Target, the tRNA threonylcarbamoyladenosine biosynthesis protein TsaE from Spirochaetota: MNKSFISKSVEDTFNIGKSLATDVKPGDVFLISGSLGAGKSVLIRGIAYGLGVEEDLPSPTYTLVNEYSGKYKIYHFDFYRVEDPYELYEIGFEEYIYSDAVSFIEWPSKCGDMTPVDAIVVEINLRGDEREIHITWKK

Starting nanobody: EVQLVESGGGLVQAGGSLRLFCAASGFSLSGYNIAWLRQAPGKRREWVALINPRGKPYYADSVKDRFTISRDNAKNTVSLQMNSLKPEDTAIYFCARPISVFETLWGQGTQVTVSS

Predicted structure:
């Protein structure tokens, strides 16, 4: 199942995220790719808001993972700074993603073969001032 | 050349047991995360269990304490022992090796049917 959106603003990206919340199920893992400034954290905040999380979700670039509570337990990962796969082992990455929590992972290429099977793949591509957001649910 | 093949599916009565096997050819399983997933008719495929390269298992809450994943590196297989089966466990069961964000090696699937 695929969905595609065009976002014209930060507000659009947030509202797209909010609209996705109704499709979220326990244990879902979102792999969110895009360049710096593409809107990854804005999209995540939108989804989390739709799941009942009222606080902001700043990207945890230095801490690697932050935890929130809404309709589900939520983990937000940012692997921008990850250079050694051992870092994922050290934070107990497997314990987070193989749970009933909902996880959002920025910079997911850093996961390599630790990438969760059947994760939801999100790609945010720049188009001038606009963003193209493509979402693939694996069956 | 590189493939995963599932076996051991079948028809079983509620409360019964089945053991599924996932056999690899063209590569050694011993360095990889191997997962079992299942898909019931009309439902999204869902994760069931995973065993990591170090042999640590993880389970979905719906199967915890009933299912056991294990690895036999000498036979190049991963197995899923399924006990106390319920009608809601009826599904096609797949084994899989995650590779990257965009790539997963999948088996063909094996049908498990649990009758009441």
């Amino acid at each position: 199942m695929n969905k595609s959106f065009i976002s014209k603003s930060v507000e659009d990206t947030f509202n797209i995220g909010k609209s996705l919340a109704t499709d979220v199920k326990p244990g879902d893992v979102f792999l969110i790719s895009g360049s710096l400034g593409a809107g990854k954290s804005v999209l995540i905040r939108g989804i989390a808001y739709g799941l009942g999380v009222e606080e902001d979700l700043p990207s945890p670039t230095y801490t690697l993972v932050n935890e929130y509570s809404g309709k589900y337990k939520i983990y937000h990962f940012d692997f921008y700074r990850v250079e050694d796969p051992y870092e994922l082992y050290e934070i107990g990455f497997e314990e987070y993603i193989y749970s009933d929590a909902v996880s959002f992972i920025e910079w997911p290429s850093k996961c390599g073969d630790m990438t969760p099977v059947d994760a939801i793949v999100v790609e945010i591509n720049l188009r001038g001032d606009e963003r193209e957001i493509h979402i693939t649910w694996k069956k | 050349e590189v493939q995963l093949v599932e076996s051991g599916g079948g028809l079983v009565q509620a409360g019964g047991s089945l053991r599924l096997f996932c056999a690899a050819s063209g590569f050694s399983l011993s360095g990889y995360n191997i997962a079992w997933l299942r898909q019931a008719p009309g439902k999204r495929r869902e994760w069931v269990a995973l065993i990591n390269p170090r042999g640590k298992p993880y389970y979905a809450d719906s199967v915890k304490d009933r299912f056991t994943i294990s690895r036999d590196n000498a036979k190049n297989t991963v197995s899923l022992q399924m006990n106390s089966l319920k009608p809601e466990d009826t599904a096609i069961y797949f084994c899989a090796r995650p590779i990257s964000v965009f790539e997963t090696l999948w088996g063909q699937g094996t049908q498990v049917t649990v009758s009441s």

The site spans a helical region of the target containing Glu94 and Glu95, loop residues including Tyr98, Asp113, Val117 and Asp118, and strand residues such as Leu31 and Val121. Numbering runs sequentially along each chain, without an antibody scheme. All structures and outcomes here are computed predictions, and none comes from an experiment. Each variant is compared with the template, the best design up to that point.

What does Tyr58Lys do in the binder's CDR2, where the tyrosine hydrogen-bonds to target Glu94 and Glu95 and rests against both and Tyr98?

Result: It is expected to hurt, and no reliable pose emerges. A positive charge near the glutamates apparently cannot replace the ring's broad contact.

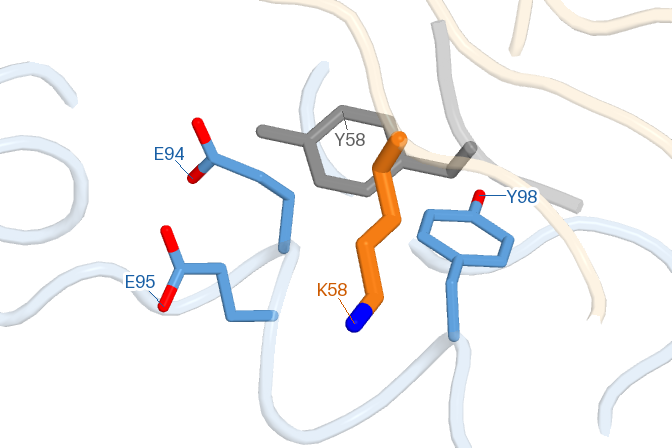
Tyr58Lys beside target Glu94, Glu95 and Tyr98, with the old side chain gray, the new one orange and target residues blue. In every panel, a dashed line is a polar contact in that particular model; the text goes by what most predictions agree on, which may be fewer bonds.

What about Asn33Asp in CDR1, whose asparagine hydrogen-bonds to the backbone of target Asp113?

Result: This is expected to hurt badly, leaving the binding mode uncertain. Aspartate cannot donate a hydrogen bond and probably meets repulsion from the acidic surface.

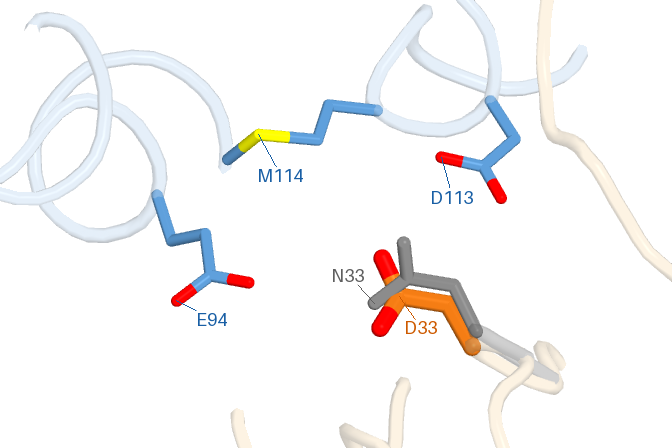
Asn33Asp laid onto the template's pose, with target Glu94, Asp113 and Met114.

How does Tyr58Ala fare, trimming the ring that lies against target Glu94, Glu95 and Tyr98?

Result: The swap is expected to hurt, with no dependable placement of the binder. A methyl group is probably too small to cover this patch.

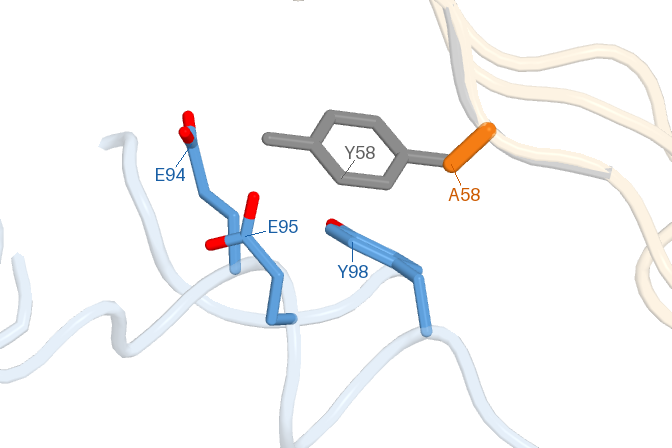
Tyr58Ala laid onto the template's pose, with target Glu94, Glu95 and Tyr98.

What follows from Ile99Thr in CDR3, where the backbone hydrogen-bonds to that of target Asp113?

Result: It is expected to hurt greatly, and the pose becomes unreliable. Threonine could make the same backbone bond, so the contacts do not explain the loss.

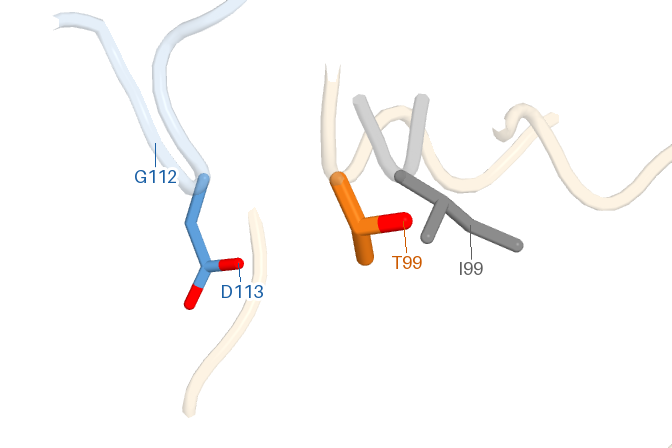
Ile99Thr with target Gly112 and Asp113.

What happens with Phe102Pro, which replaces a CDR3 ring resting on target Val121 and Glu123?

Result: Predicted binding suffers heavily, and no clear pose remains. Proline removes the aromatic surface and constrains the backbone, and either could be responsible.

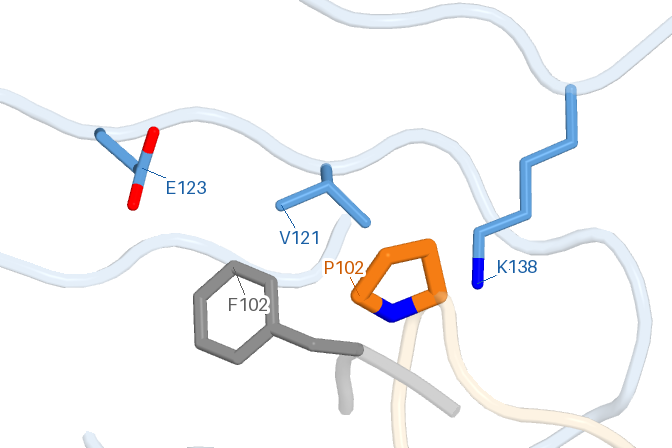
Phe102Pro laid onto the template's pose, with target Val121, Glu123 and Lys138.

What does Pro53Ala do at a CDR2 position with no steady target contact?

Result: It is expected to help, and the variant becomes the template. Ala53 has no steady contact either, but binder Asn33 gains a hydrogen bond to target Glu94, and binder Ala35 meets target Val117. The Ile99 backbone bond disappears, as does packing of binder Thr104 and Trp106 on Val117. A more flexible CDR2 may let the binder settle differently.

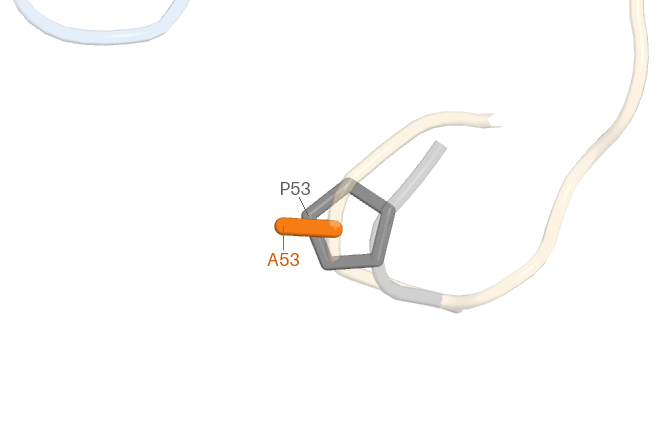
Pro53Ala, with no target residue close enough to draw.

How does Tyr58Asn compare, given the tyrosine's bonds to target Glu94 and Glu95 and its packing on both and Tyr98?

Result: It is expected to hurt. Asn58 only rests against Glu94, probably being too short to span the patch. Binder Arg54 gains contact with target Tyr86, but the Asn33 bond to Glu94 and binder Arg45's salt bridge to target Asp118 are lost.

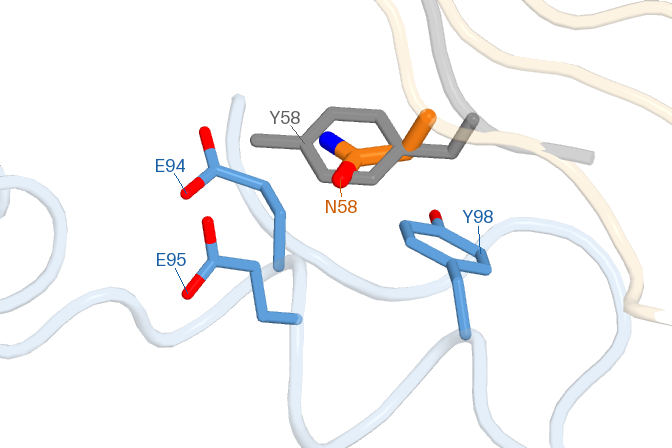
Tyr58Asn with target Glu94, Glu95 and Tyr98.

What comes of Asn33Gln, lengthening the CDR1 amide that now hydrogen-bonds to target Glu94?

Result: The swap is expected to help and joins the template. Gln33 bonds instead to the backbones of target Asp113 and Thr115 and lies against Met114. In the framework, Arg44 gains packing on target Lys138, and Arg45 a backbone bond to target Lys139. The extra methylene seems to bring a neutral donor within better reach of the target loop.

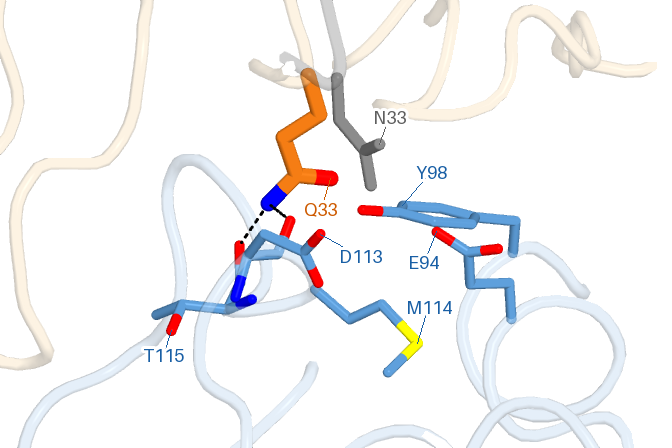
Asn33Gln with target Glu94, Tyr98, Asp113, Met114 and Thr115.

What is the effect of Tyr58Asp, where the ring still contacts target Glu94, Glu95 and Tyr98?

Result: It is expected to hurt severely, with no trustworthy pose. Repulsion from the two glutamates probably compounds the lost packing.

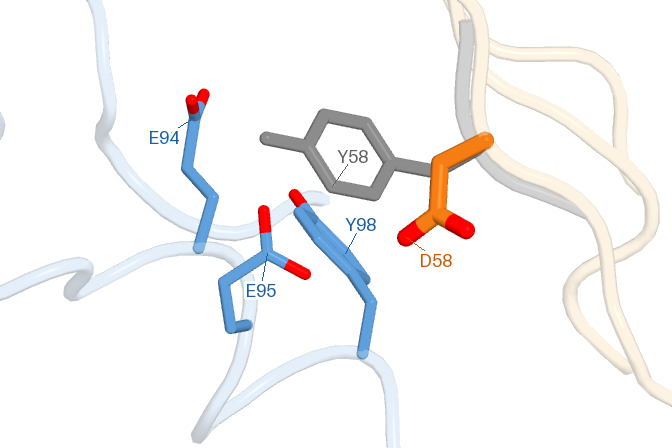
Tyr58Asp laid onto the template's pose, with target Glu94, Glu95 and Tyr98.

What about Asn52Phe in CDR2, where the asparagine touches and hydrogen-bonds to target Glu94?

Result: A large drop in binding is predicted, and the binder's position is unresolved. Phenylalanine cannot supply that bond and may crowd the space.

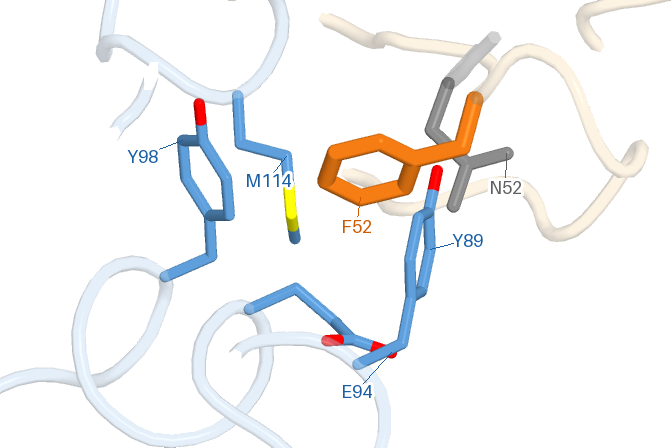
Asn52Phe with target Tyr89, Glu94, Tyr98 and Met114.

How does Ala96Ser fare at the base of CDR3, where the alanine just grazes target Val117?

Result: This is expected to hurt badly and yields no reliable pose. So faint a contact does not explain that, though a hydroxyl might disturb the binder's own packing.

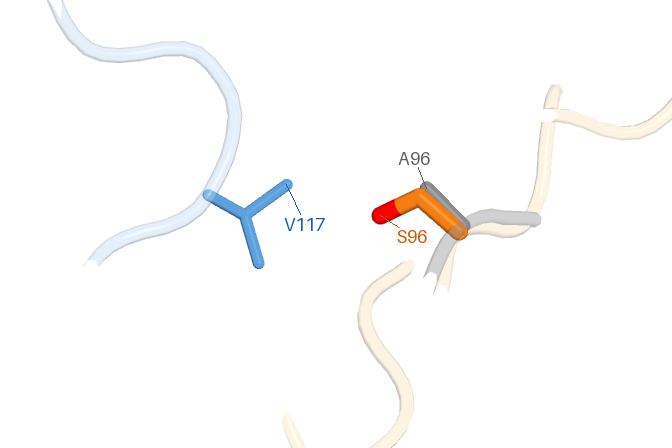
Ala96Ser laid onto the template's pose, with target Val117.

What does Arg54Lys change in CDR2, where the arginine lies against target Tyr89?

Result: It is expected to hurt. Lys54 still touches Tyr89, while binder Arg44 moves away from target Lys138, losing both packing and a like-charge approach. Arginine's flat guanidinium group may suit the aromatic ring better.

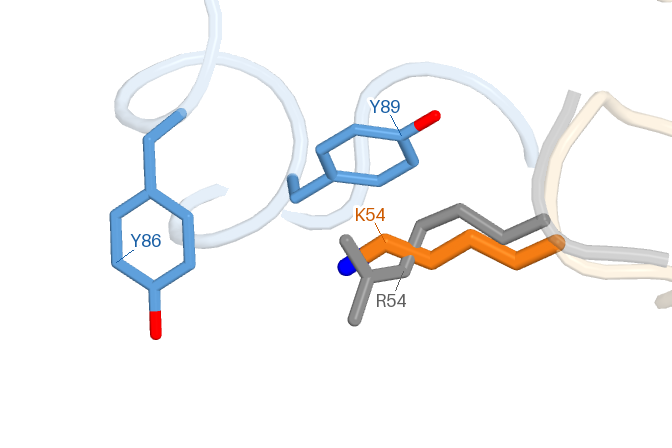
Arg54Lys with target Tyr86 and Tyr89.

What happens when Leu50Asp replaces the CDR2 leucine resting on target Tyr98?

Result: The swap is expected to hurt greatly, and the pose is left in doubt. Burying a carboxylate in place of a hydrophobic contact is probably costly.

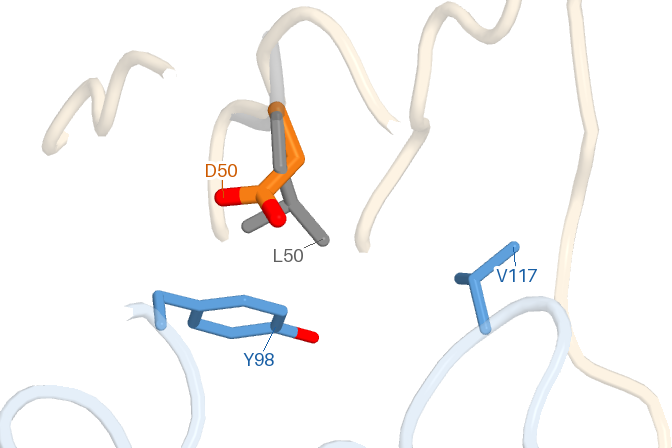
Leu50Asp laid onto the template's pose, with target Tyr98 and Val117.

How does Tyr58Asn behave with Gln33 present and the tyrosine still engaging target Glu94, Glu95 and Tyr98?

Result: Again it is expected to hurt. Asn58 only brushes Glu94, and binder Gln33 loses its packing on target Met114. The short amide seems to leave this patch uncovered in either background.

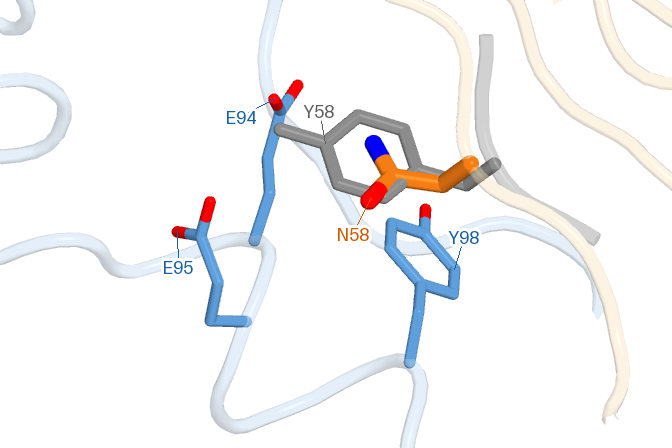
Tyr58Asn with target Glu94, Glu95 and Tyr98.

What follows from Ser100Tyr in CDR3, where the serine lightly touches target Thr115?

Result: Predicted binding falls sharply, with no convincing pose. There may be too little room for a ring here.

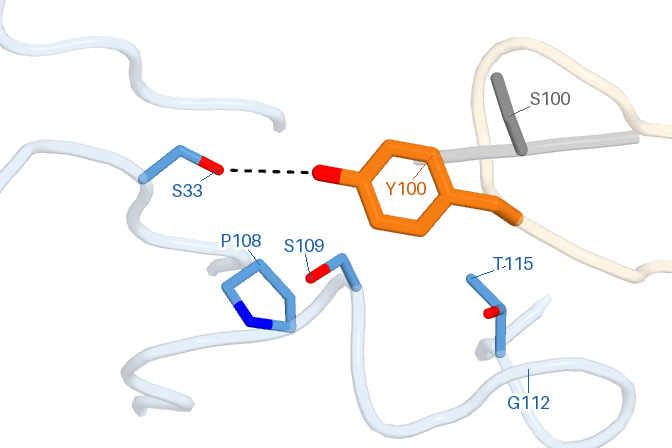
Ser100Tyr with target Ser33, Pro108, Ser109, Gly112 and Thr115.

What does Pro57Ile do at a CDR2 position that makes no lasting contact with the target?

Result: It is expected to help and is carried into the template. Ile57 also makes no lasting contact. Binder Gln33 gains a hydrogen bond to target Tyr98 while giving up Asp113 and Met114. Binder Val101 reaches target Ser109, and binder Arg44 loses its packing on target Lys138. The benefit is probably indirect, perhaps through the backbone next to Tyr58.

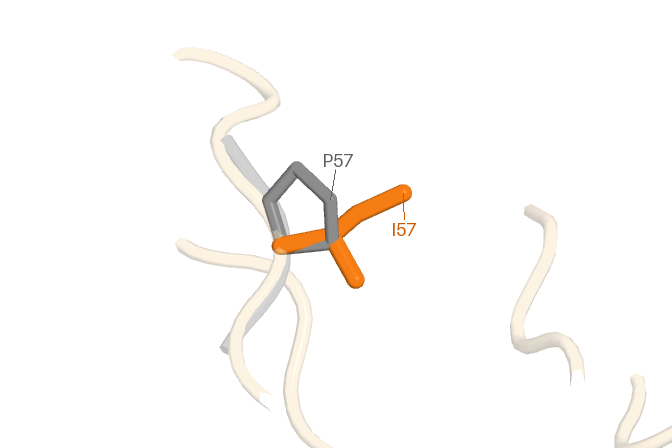
Pro57Ile, with no target residue close enough to draw.

What about Ser28Thr, at a CDR1 position without a steady partner on the target?

Result: It is expected to make little difference, so the template stays. Thr28 finds no partner either, which probably explains why.

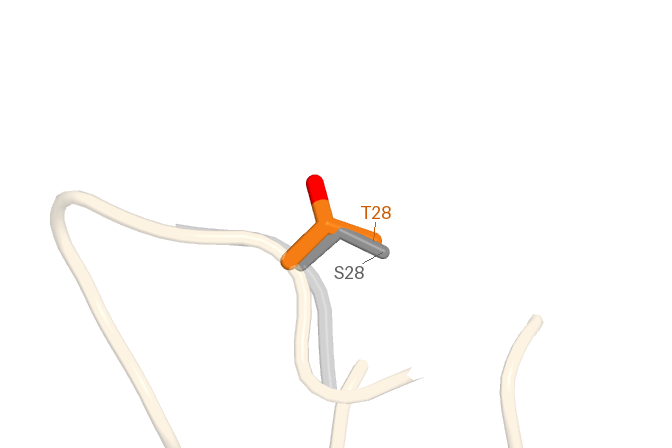
Ser28Thr, with no target residue close enough to draw.

How does Tyr58Leu fare, with the tyrosine now lying against target Glu94, Glu95 and Tyr98 and hydrogen-bonding to Glu95?

Result: The swap is expected to be about neutral, and the template keeps tyrosine. Leu58 rests on both glutamates without a hydrogen bond. Binder Lys56 adds packing and a salt bridge with Glu94, and binder Asn52 shifts its packing from Glu94 to target Tyr89. The Gln33 bond to target Thr115 and the Ala35 contact with target Val117 are lost. Uncharged bulk may matter more here than the hydroxyl, although leucine is tried only in this template.

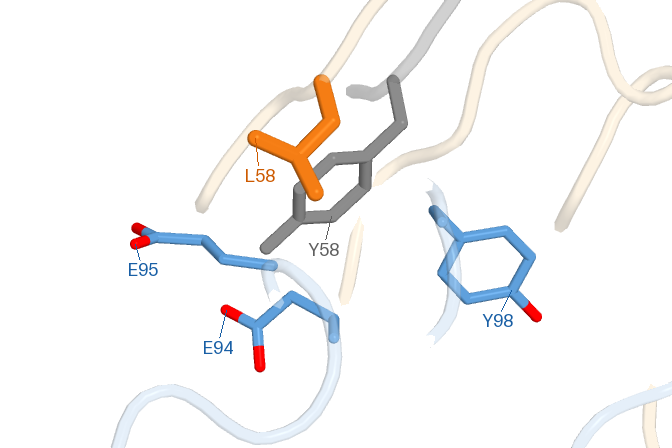
Tyr58Leu with target Glu94, Glu95 and Tyr98.

The best design overall carries Pro53Ala, Asn33Gln and Pro57Ile. It is predicted to bind far better than the starting nanobody, with a confidently modelled interface in which Ala53 now touches target Asp113.

Final sequence: EVQLVESGGGLVQAGGSLRLFCAASGFSLSGYQIAWLRQAPGKRREWVALINARGKIYYADSVKDRFTISRDNAKNTVSLQMNSLKPEDTAIYFCARPISVFETLWGQGTQVTVSS

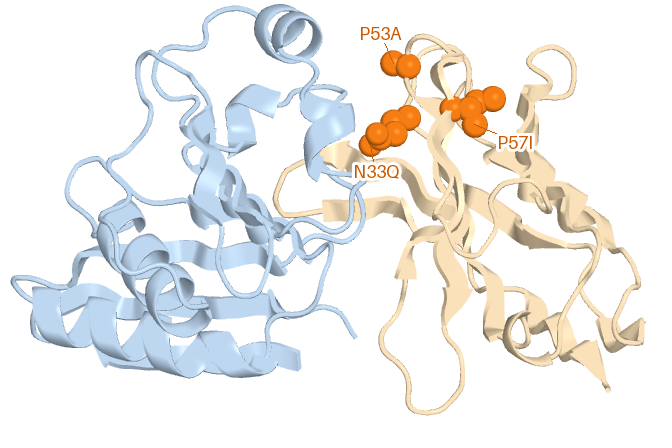
The final complex, with the target pale blue, the binder pale orange and the side chains that differ from the start as orange spheres.

Around target Glu94, Glu95 and Tyr98, the predictions favor a large uncharged side chain at binder position 58 (tyrosine, or leucine about equally), a hydrogen-bonding Asn52 and a hydrophobic Leu50. At binder position 33 they favor glutamine, a long neutral amide that reaches target Tyr98 and the Thr115 backbone. Arginine is preferred to lysine at 54, against target Tyr89, and alanine and isoleucine to the prolines at 53 and 57.

In CDR3, the predictions favor keeping Phe102 against target Val121 and Glu123, along with Ala96, Ile99 and Ser100. Other modelled contacts go untested by swaps: binder Ala35, Leu37 and Pro98 cover target Val117, binder Trp47 meets target Tyr98, and binder Val101 rests on target Leu31, Pro108 and Ser109. Binder Arg44, Arg45 and Lys56 form salt bridges with target Asp28, Asp118 and Glu95, respectively.

The predictions argue against aspartate at binder positions 33, 50 and 58, small side chains or lysine at 58, aromatic rings at 52 and 100, small hydroxyl-bearing residues at 96 and 99, and proline at 102.